Biochemist: What is the target, and where does the binder sit?

Structural biologist: It is a VOC family protein from Sphingobacterium, possibly one domain, and our nanobody sits against helices and neighbouring loops. All structures and outcomes here are computed, not measured.

Biochemist: The target sequence is: MKLDPIVAVQDVQKSAVWYERLLNLHNSHGGENFAVLQDSSGETIICLHQWAEHHHPSMENPDLAHGNGLILYFKTKDYQGIYDTAKEMQIKMIEDLHRNMNSKKMEFSFYDLDGYYISITEDHNYEG

The starting nanobody is: QVQLVESGGGLVQPGGSLRLSCAASGFIFSNTDFGWYRQAPGKQRELVARFATGVEPKYADSVKGRFTISGDNAKNTVYLQMNSLKPEDTAVYYCNALDLTLPSRDPEYDYWGQGTQVTVSS

Modelled complex:
Amino acid sequence: MKLDPIVAVQDVQKSAVWYERLLNLHNSHGGENFAVLQDSSGETIICLHQWAEHHHPSMENPDLAHGNGLILYFKTKDYQGIYDTAKEMQIKMIEDLHRNMNSKKMEFSFYDLDGYYISITEDHNYEG
Amino acid sequence: QVQLVESGGGLVQPGGSLRLSCAASGFIFSNTDFGWYRQAPGKQRELVARFATGVEPKYADSVKGRFTISGDNAKNTVYLQMNSLKPEDTAVYYCNALDLTLPSRDPEYDYWGQGTQVTVSS
Repeated sequence: MKLDPIVAVQDVQKSAVWYERLLNLHNSHGGENFAVLQDSSGETIICLHQWAEHHHPSMENPDLAHGNGLILYFKTKDYQGIYDTAKEMQIKMIEDLHRNMNSKKMEFSFYDLDGYYISITEDHNYEG
Repeated sequence: QVQLVESGGGLVQPGGSLRLSCAASGFIFSNTDFGWYRQAPGKQRELVARFATGVEPKYADSVKGRFTISGDNAKNTVYLQMNSLKPEDTAVYYCNALDLTLPSRDPEYDYWGQGTQVTVSS
């Protein structure tokens, strides 16, 4: 079983470019209202959908808190490179780069352009 | 103050080439998503190509393989190299800029230039 997160955004093109630059993804879908962002191996990481009335109940009201109680938690070996790119992009950090005292992993967090909470964390295997 | 100024349009024969420039002032170039759009008489404005730092450029199907978008950060300029031009490429070409540092709800993130005319005729 795989999960493809689909988040509603105001401007799919703008958000797709922002994610592509920040996370080294590519948009494999060429529509104005939908983006499929994939890593270099072709795995889907996140999808972006235009806000829409009467099609998806979860995507009908952009005035509600976006993803309250949800963290988009990205585990990566390249957390430092993403951090450096985020600084170049002038992204405001909610939690700046630090080592989590419990997990012992480097992490940082911020909001995306639509207010979804993102945490970038050091990749690790559960085996060790 | 932000500004987008297009240049490089003109009259060219079919099969010819033109290079459009969009000079962007007041933007942080690496934090801006640029696009070229075009509008022919009686038609809606359509996307031609998009460019952003660190992102693979995107093209409309009708121009793939003939047009190339590129950027020069040092000059704050985006280019559209147009090769193998056809009469159906005749349009006013507009530069567009999206400020990636602004939240998507901010009304000041989307900017347009005044356009440059491209005419392809035999």

Numbering runs sequentially along each chain, without an antibody scheme. What are the nanobody substitutions p.Asp33Leu and p.Asp110Asn likely to do to binding?

Structural biologist: Likely enhance it, so both enter the parent sequence. In CDR1, Leu33 rests on target Val17 as aspartate did, and plausibly suits that hydrophobic neighbour better. Binder position 110 makes no lasting contact either way, while binder Lys58 gains a hydrogen bond to the target's Asn27 backbone. Neither substitution is tested alone.

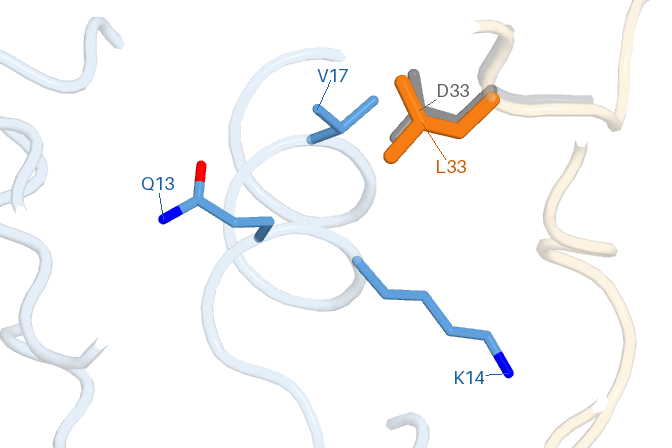
p.Asp33Leu beside target Gln13, Lys14 and Val17, with the old side chain gray, the new orange and target residues blue. Here and below, any dashes link polar atoms that lie close in one sampled model; a bond that most other predictions lack is treated as absent in the text.

Biochemist: Give me a call on p.Asp99Gly with p.Leu100Asp: keep, cut, or indifferent?

Structural biologist: Cut; predicted binding worsens sharply. In the parent's CDR3, Asp99's backbone hydrogen-bonds to target Lys14 and Leu100 lies against that lysine. The variant cannot be placed reliably, perhaps because the loop loosens and loses hydrophobic cover.

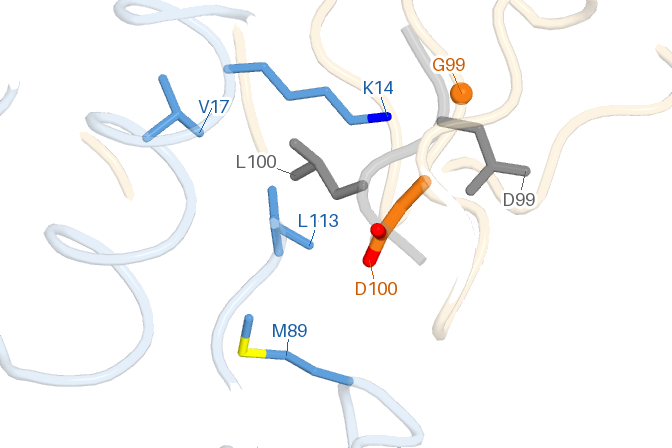
p.Asp99Gly and p.Leu100Asp near target Lys14 and Val17.

Biochemist: Is p.Asn31Leu with p.Ser104Val a gain-of-affinity pair?

Structural biologist: No, predicted affinity falls steeply. In CDR1, Leu31 touches target Met89 and Gln90 but forfeits asparagine's hydrogen bonds to target Arg21 and Glu88. In CDR3, Val104 keeps serine's backbone bond to target Leu113 and even adds contacts. Binder Thr53 and Lys58 lose contacts too, so the losses may outweigh the gains.

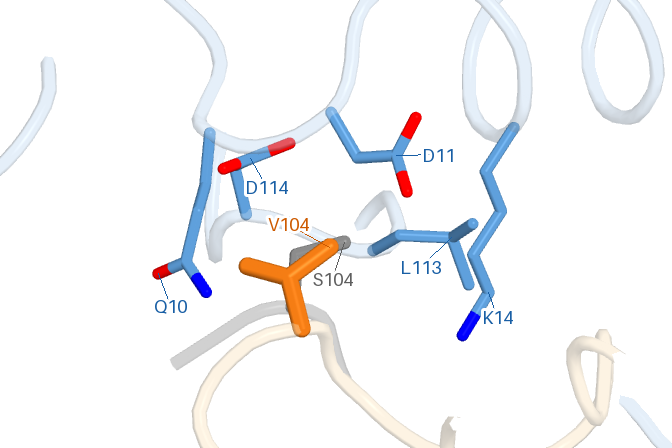
p.Ser104Val near target Gln10, Leu113 and Asp114.

Biochemist: Are p.Thr101His and p.Ser104Gln likely to hurt the interaction?

Structural biologist: Yes, probably severely. In the parent's CDR3, Thr101 meets target Gln90, and Ser104 lies against target Gln10 while bonding to the Leu113 backbone. No dependable arrangement emerges for the variant; the larger side chains may fit poorly.

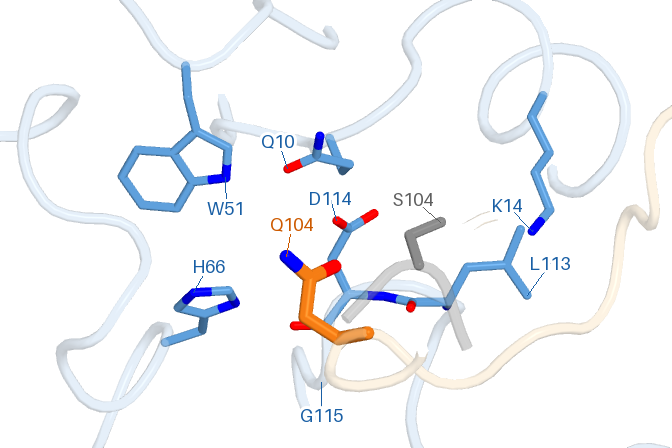
p.Ser104Gln laid onto the parent's pose, near target Gln10, Leu113 and Asp114.

Biochemist: What should p.Thr101Asp with p.Ser104Thr do to binding?

Structural biologist: Likely diminish it greatly. The same parent contacts are at stake, and placement is again uncertain. Binder position 104 may need serine's small size, but each replacement comes with another substitution.

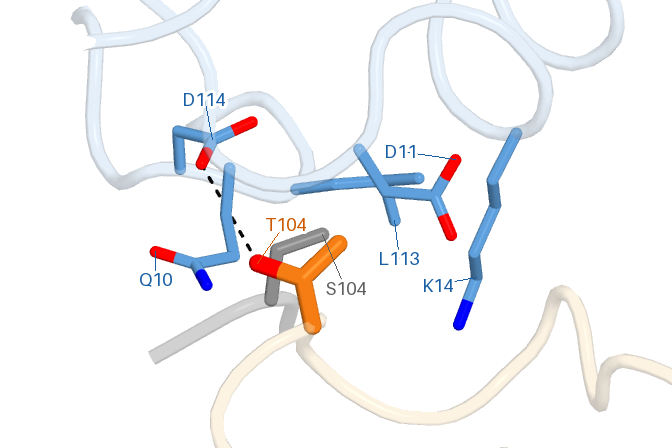
p.Ser104Thr near target Gln10, Lys14 and Leu113.

Biochemist: Keep, cut, or indifferent on p.Asn31Tyr with p.Leu102Gln?

Structural biologist: Indifferent; predicted binding is about flat, so the parent sequence stays. Binder Tyr31 trades the hydrogen bond to target Arg21 for packing, and still engages target Glu88 and Met89. In CDR3, Gln102 retains the backbone bond to target Lys14. Elsewhere, binder Thr53 gains a hydrogen bond and Arg50 loses one, so the changes may cancel.

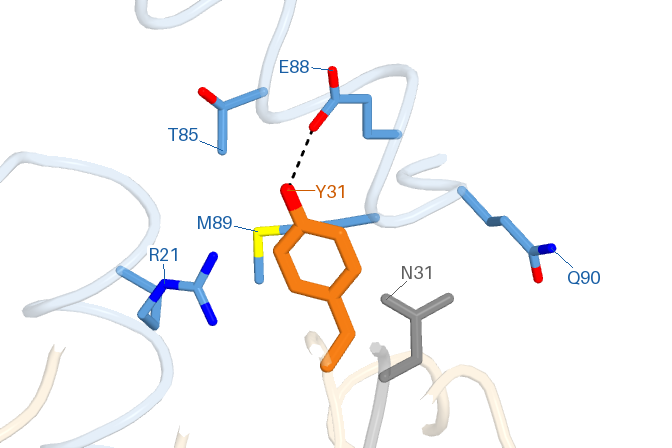
p.Asn31Tyr near target Arg21, Glu88 and Met89.

Biochemist: Does p.Thr53Met with p.Arg105Lys gain affinity?

Structural biologist: No, it reduces predicted affinity. In CDR2, Thr53 rests on target Arg21, which methionine only grazes. In CDR3, Arg105 hydrogen-bonds to the target's Pro62 backbone, whereas the shorter lysine merely brushes target Gln10. Either loss could matter.

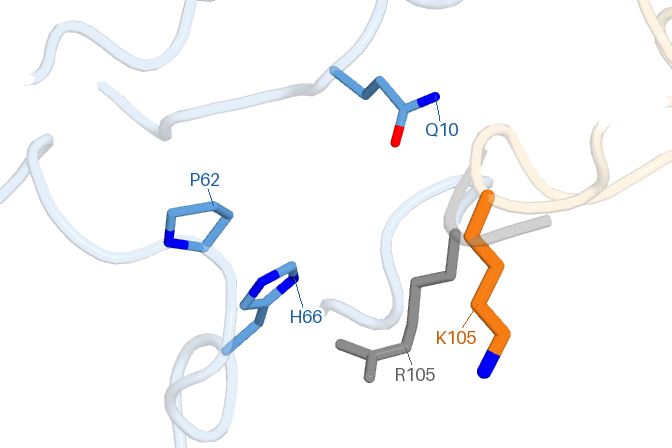
p.Arg105Lys near target Gln10, Pro62 and His66.

Biochemist: Would p.Asn31Leu, p.Leu33Asn and p.Arg105Ala together hurt the interaction?

Structural biologist: Yes, likely by a lot. They remove the binder side chains that hydrogen-bond to target Arg21, Glu88 and Pro62, and put a polar group where leucine meets target Val17. The variant has no trustworthy placement.

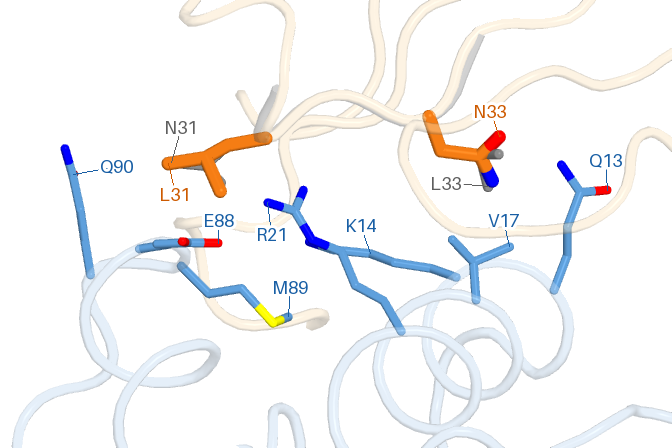
p.Asn31Leu and p.Leu33Asn near target Val17, Arg21 and Glu88.

Biochemist: What are p.Ser30Asn and p.Leu102Ile likely to do to binding?

Structural biologist: Likely enhance it, and both join the parent sequence. Binder positions 30, in CDR1, and 102 keep their backbone bonds to target Arg21 and Lys14 respectively, while binder Thr53 slips off Arg21. These contacts don't explain the gain.

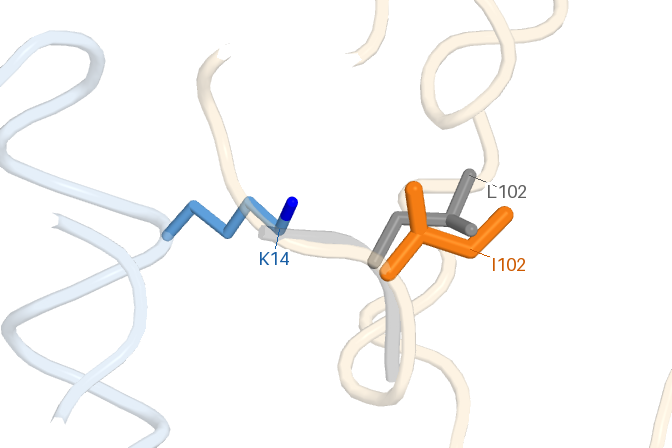
p.Leu102Ile beside target Lys14.

Biochemist: Your call on p.Ile28Leu, p.Leu100Gly and p.Tyr109Asp?

Structural biologist: Cut; modelled binding is far worse. In CDR1, Leu28 makes fuller contact with target Gln90, but binder Gly100 scarcely reaches target Lys14. In CDR3, Tyr109 hydrogen-bonds to target Asp11 and flanks Lys14; aspartate instead forms a salt bridge with that lysine. Charge pairing apparently cannot replace the lost contacts.

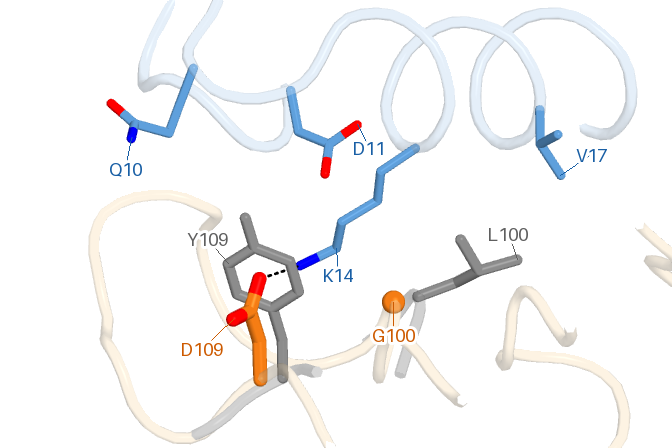
p.Tyr109Asp and p.Leu100Gly near target Asp11, Lys14 and Val17.

Biochemist: Is p.Ile102Trp with p.Tyr109Asn a gain in affinity?

Structural biologist: No, expected affinity drops greatly. Binder Trp102 preserves the backbone bond to target Lys14, but Asn109 only skims that lysine and loses target Asp11. Binder Asn31 also loses its bond to target Glu88. The missing tyrosine is again a suspect, though not isolated.

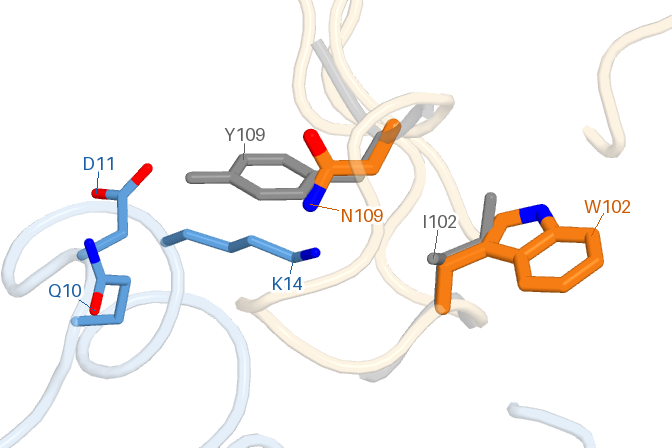
p.Ile102Trp and p.Tyr109Asn near target Gln10, Asp11 and Lys14.

Biochemist: Is p.Leu33Thr with p.Thr101Glu likely to hurt the interaction?

Structural biologist: Yes, probably badly. The parent's Leu33 and Thr101 lean on target Val17 and Gln90 respectively, and the variant finds no convincing fit. Reduced hydrophobic surface or the added charge could be responsible.

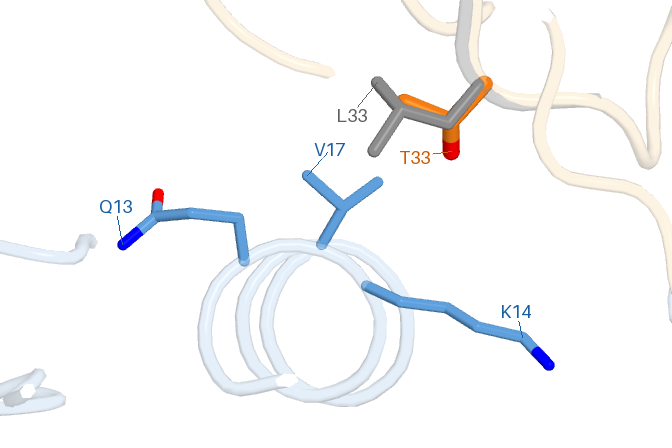
p.Leu33Thr laid onto the parent's pose, near target Gln13, Lys14 and Val17.

Biochemist: What should p.Asn30Ser, p.Asn31Phe and p.Pro57Thr do to binding?

Structural biologist: Likely enhance it; all three carry forward. The restored binder Ser30 keeps the backbone bond to target Arg21, and position 57 in CDR2 still has no stable contact. Binder Phe31 gives up asparagine's hydrogen bonds to lie across target Arg21, Glu88 and Met89, whose nonpolar stretches may suit a ring. Binder Thr53 also regains Arg21. Credit belongs to the trial as a whole.

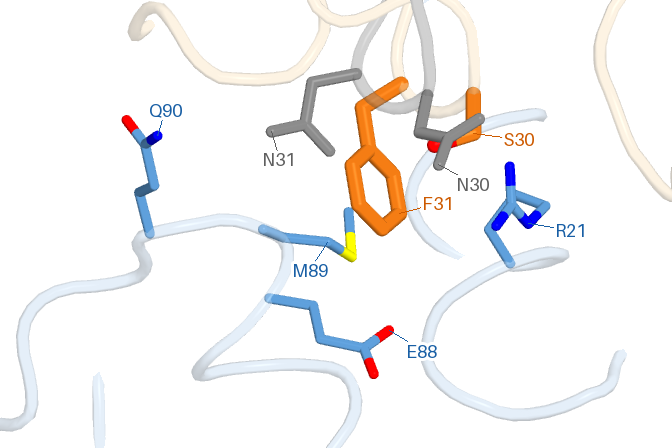
p.Asn31Phe and p.Asn30Ser near target Arg21, Glu88 and Met89.

Biochemist: Does p.Val55Tyr with p.Ile102Leu raise affinity?

Structural biologist: No, predicted affinity is much lower. In CDR2, Val55 nestles against target Val17, Glu20 and Arg21, while binder Ile102 bonds through its backbone to target Lys14. The variant's position is unresolved. Earlier parents tolerate Leu102, so crowding by tyrosine seems the likelier cause.

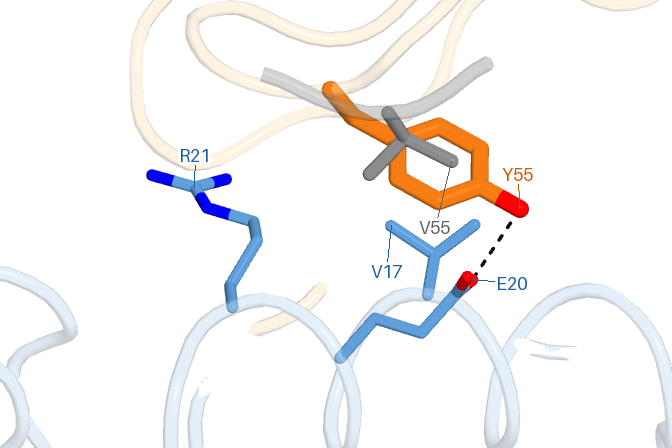
p.Val55Tyr near target Val17, Glu20 and Arg21.

Biochemist: Would p.Leu33Ser with p.Pro103Thr hurt the interaction?

Structural biologist: Yes, a large loss is expected. The parent's Leu33 covers target Gln13 and Val17, while Pro103 in CDR3 lightly touches target Lys14 and Leu113. No reliable complex emerges; serine may offer too little packing, and losing proline may slacken the loop.

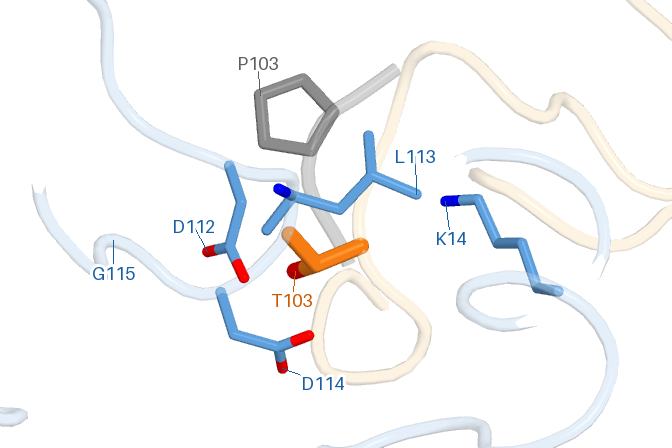
p.Pro103Thr laid onto the parent's pose, near target Lys14 and Leu113.

Biochemist: Which design comes out best?

Structural biologist: The one carrying p.Asn31Phe, p.Asp33Leu, p.Pro57Thr, p.Leu102Ile and p.Asp110Asn. It is predicted to bind far better than the start, with a confidently modelled interface.

Its sequence is: QVQLVESGGGLVQPGGSLRLSCAASGFIFSFTLFGWYRQAPGKQRELVARFATGVETKYADSVKGRFTISGDNAKNTVYLQMNSLKPEDTAVYYCNALDLTIPSRDPEYNYWGQGTQVTVSS

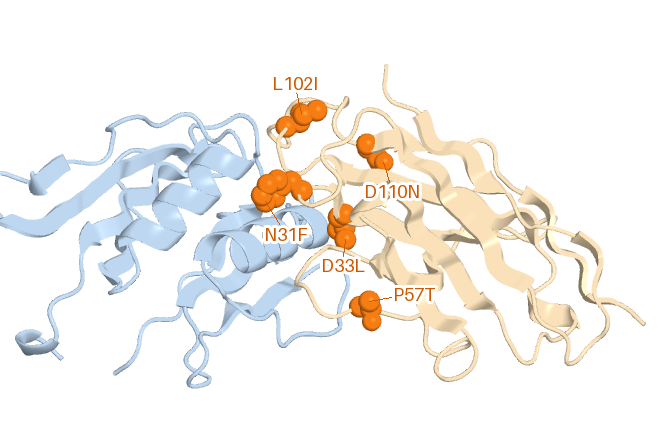
The final complex, with the target pale blue, the binder pale orange and side chains that differ from the start as orange spheres.

Biochemist: What does this target want from a binder?

Structural biologist: Substitutions come in groups, so individual preferences are inferences. The predictions favor hydrophobic cover on the target's helices: leucine at binder position 33 over target Val17, compact valine at 55, and phenylalanine at 31 against target Arg21, Glu88 and Met89. Binder Ser30 and Thr53 hold Arg21 through backbone bonds, while binder Arg50 and Lys58 form salt bridges with target Glu32.

They also favor surrounding target Lys14 with binder Leu98, Leu100, Tyr109 and the Ile102 backbone, with the tyrosine bonded to target Asp11 and a small Ser104 against target Leu113. They disfavor designs with polar residues at binder position 33, bulk at 55 or 104, acids or histidine at 101, or the loss of Leu100 or Tyr109, even in exchange for a salt bridge.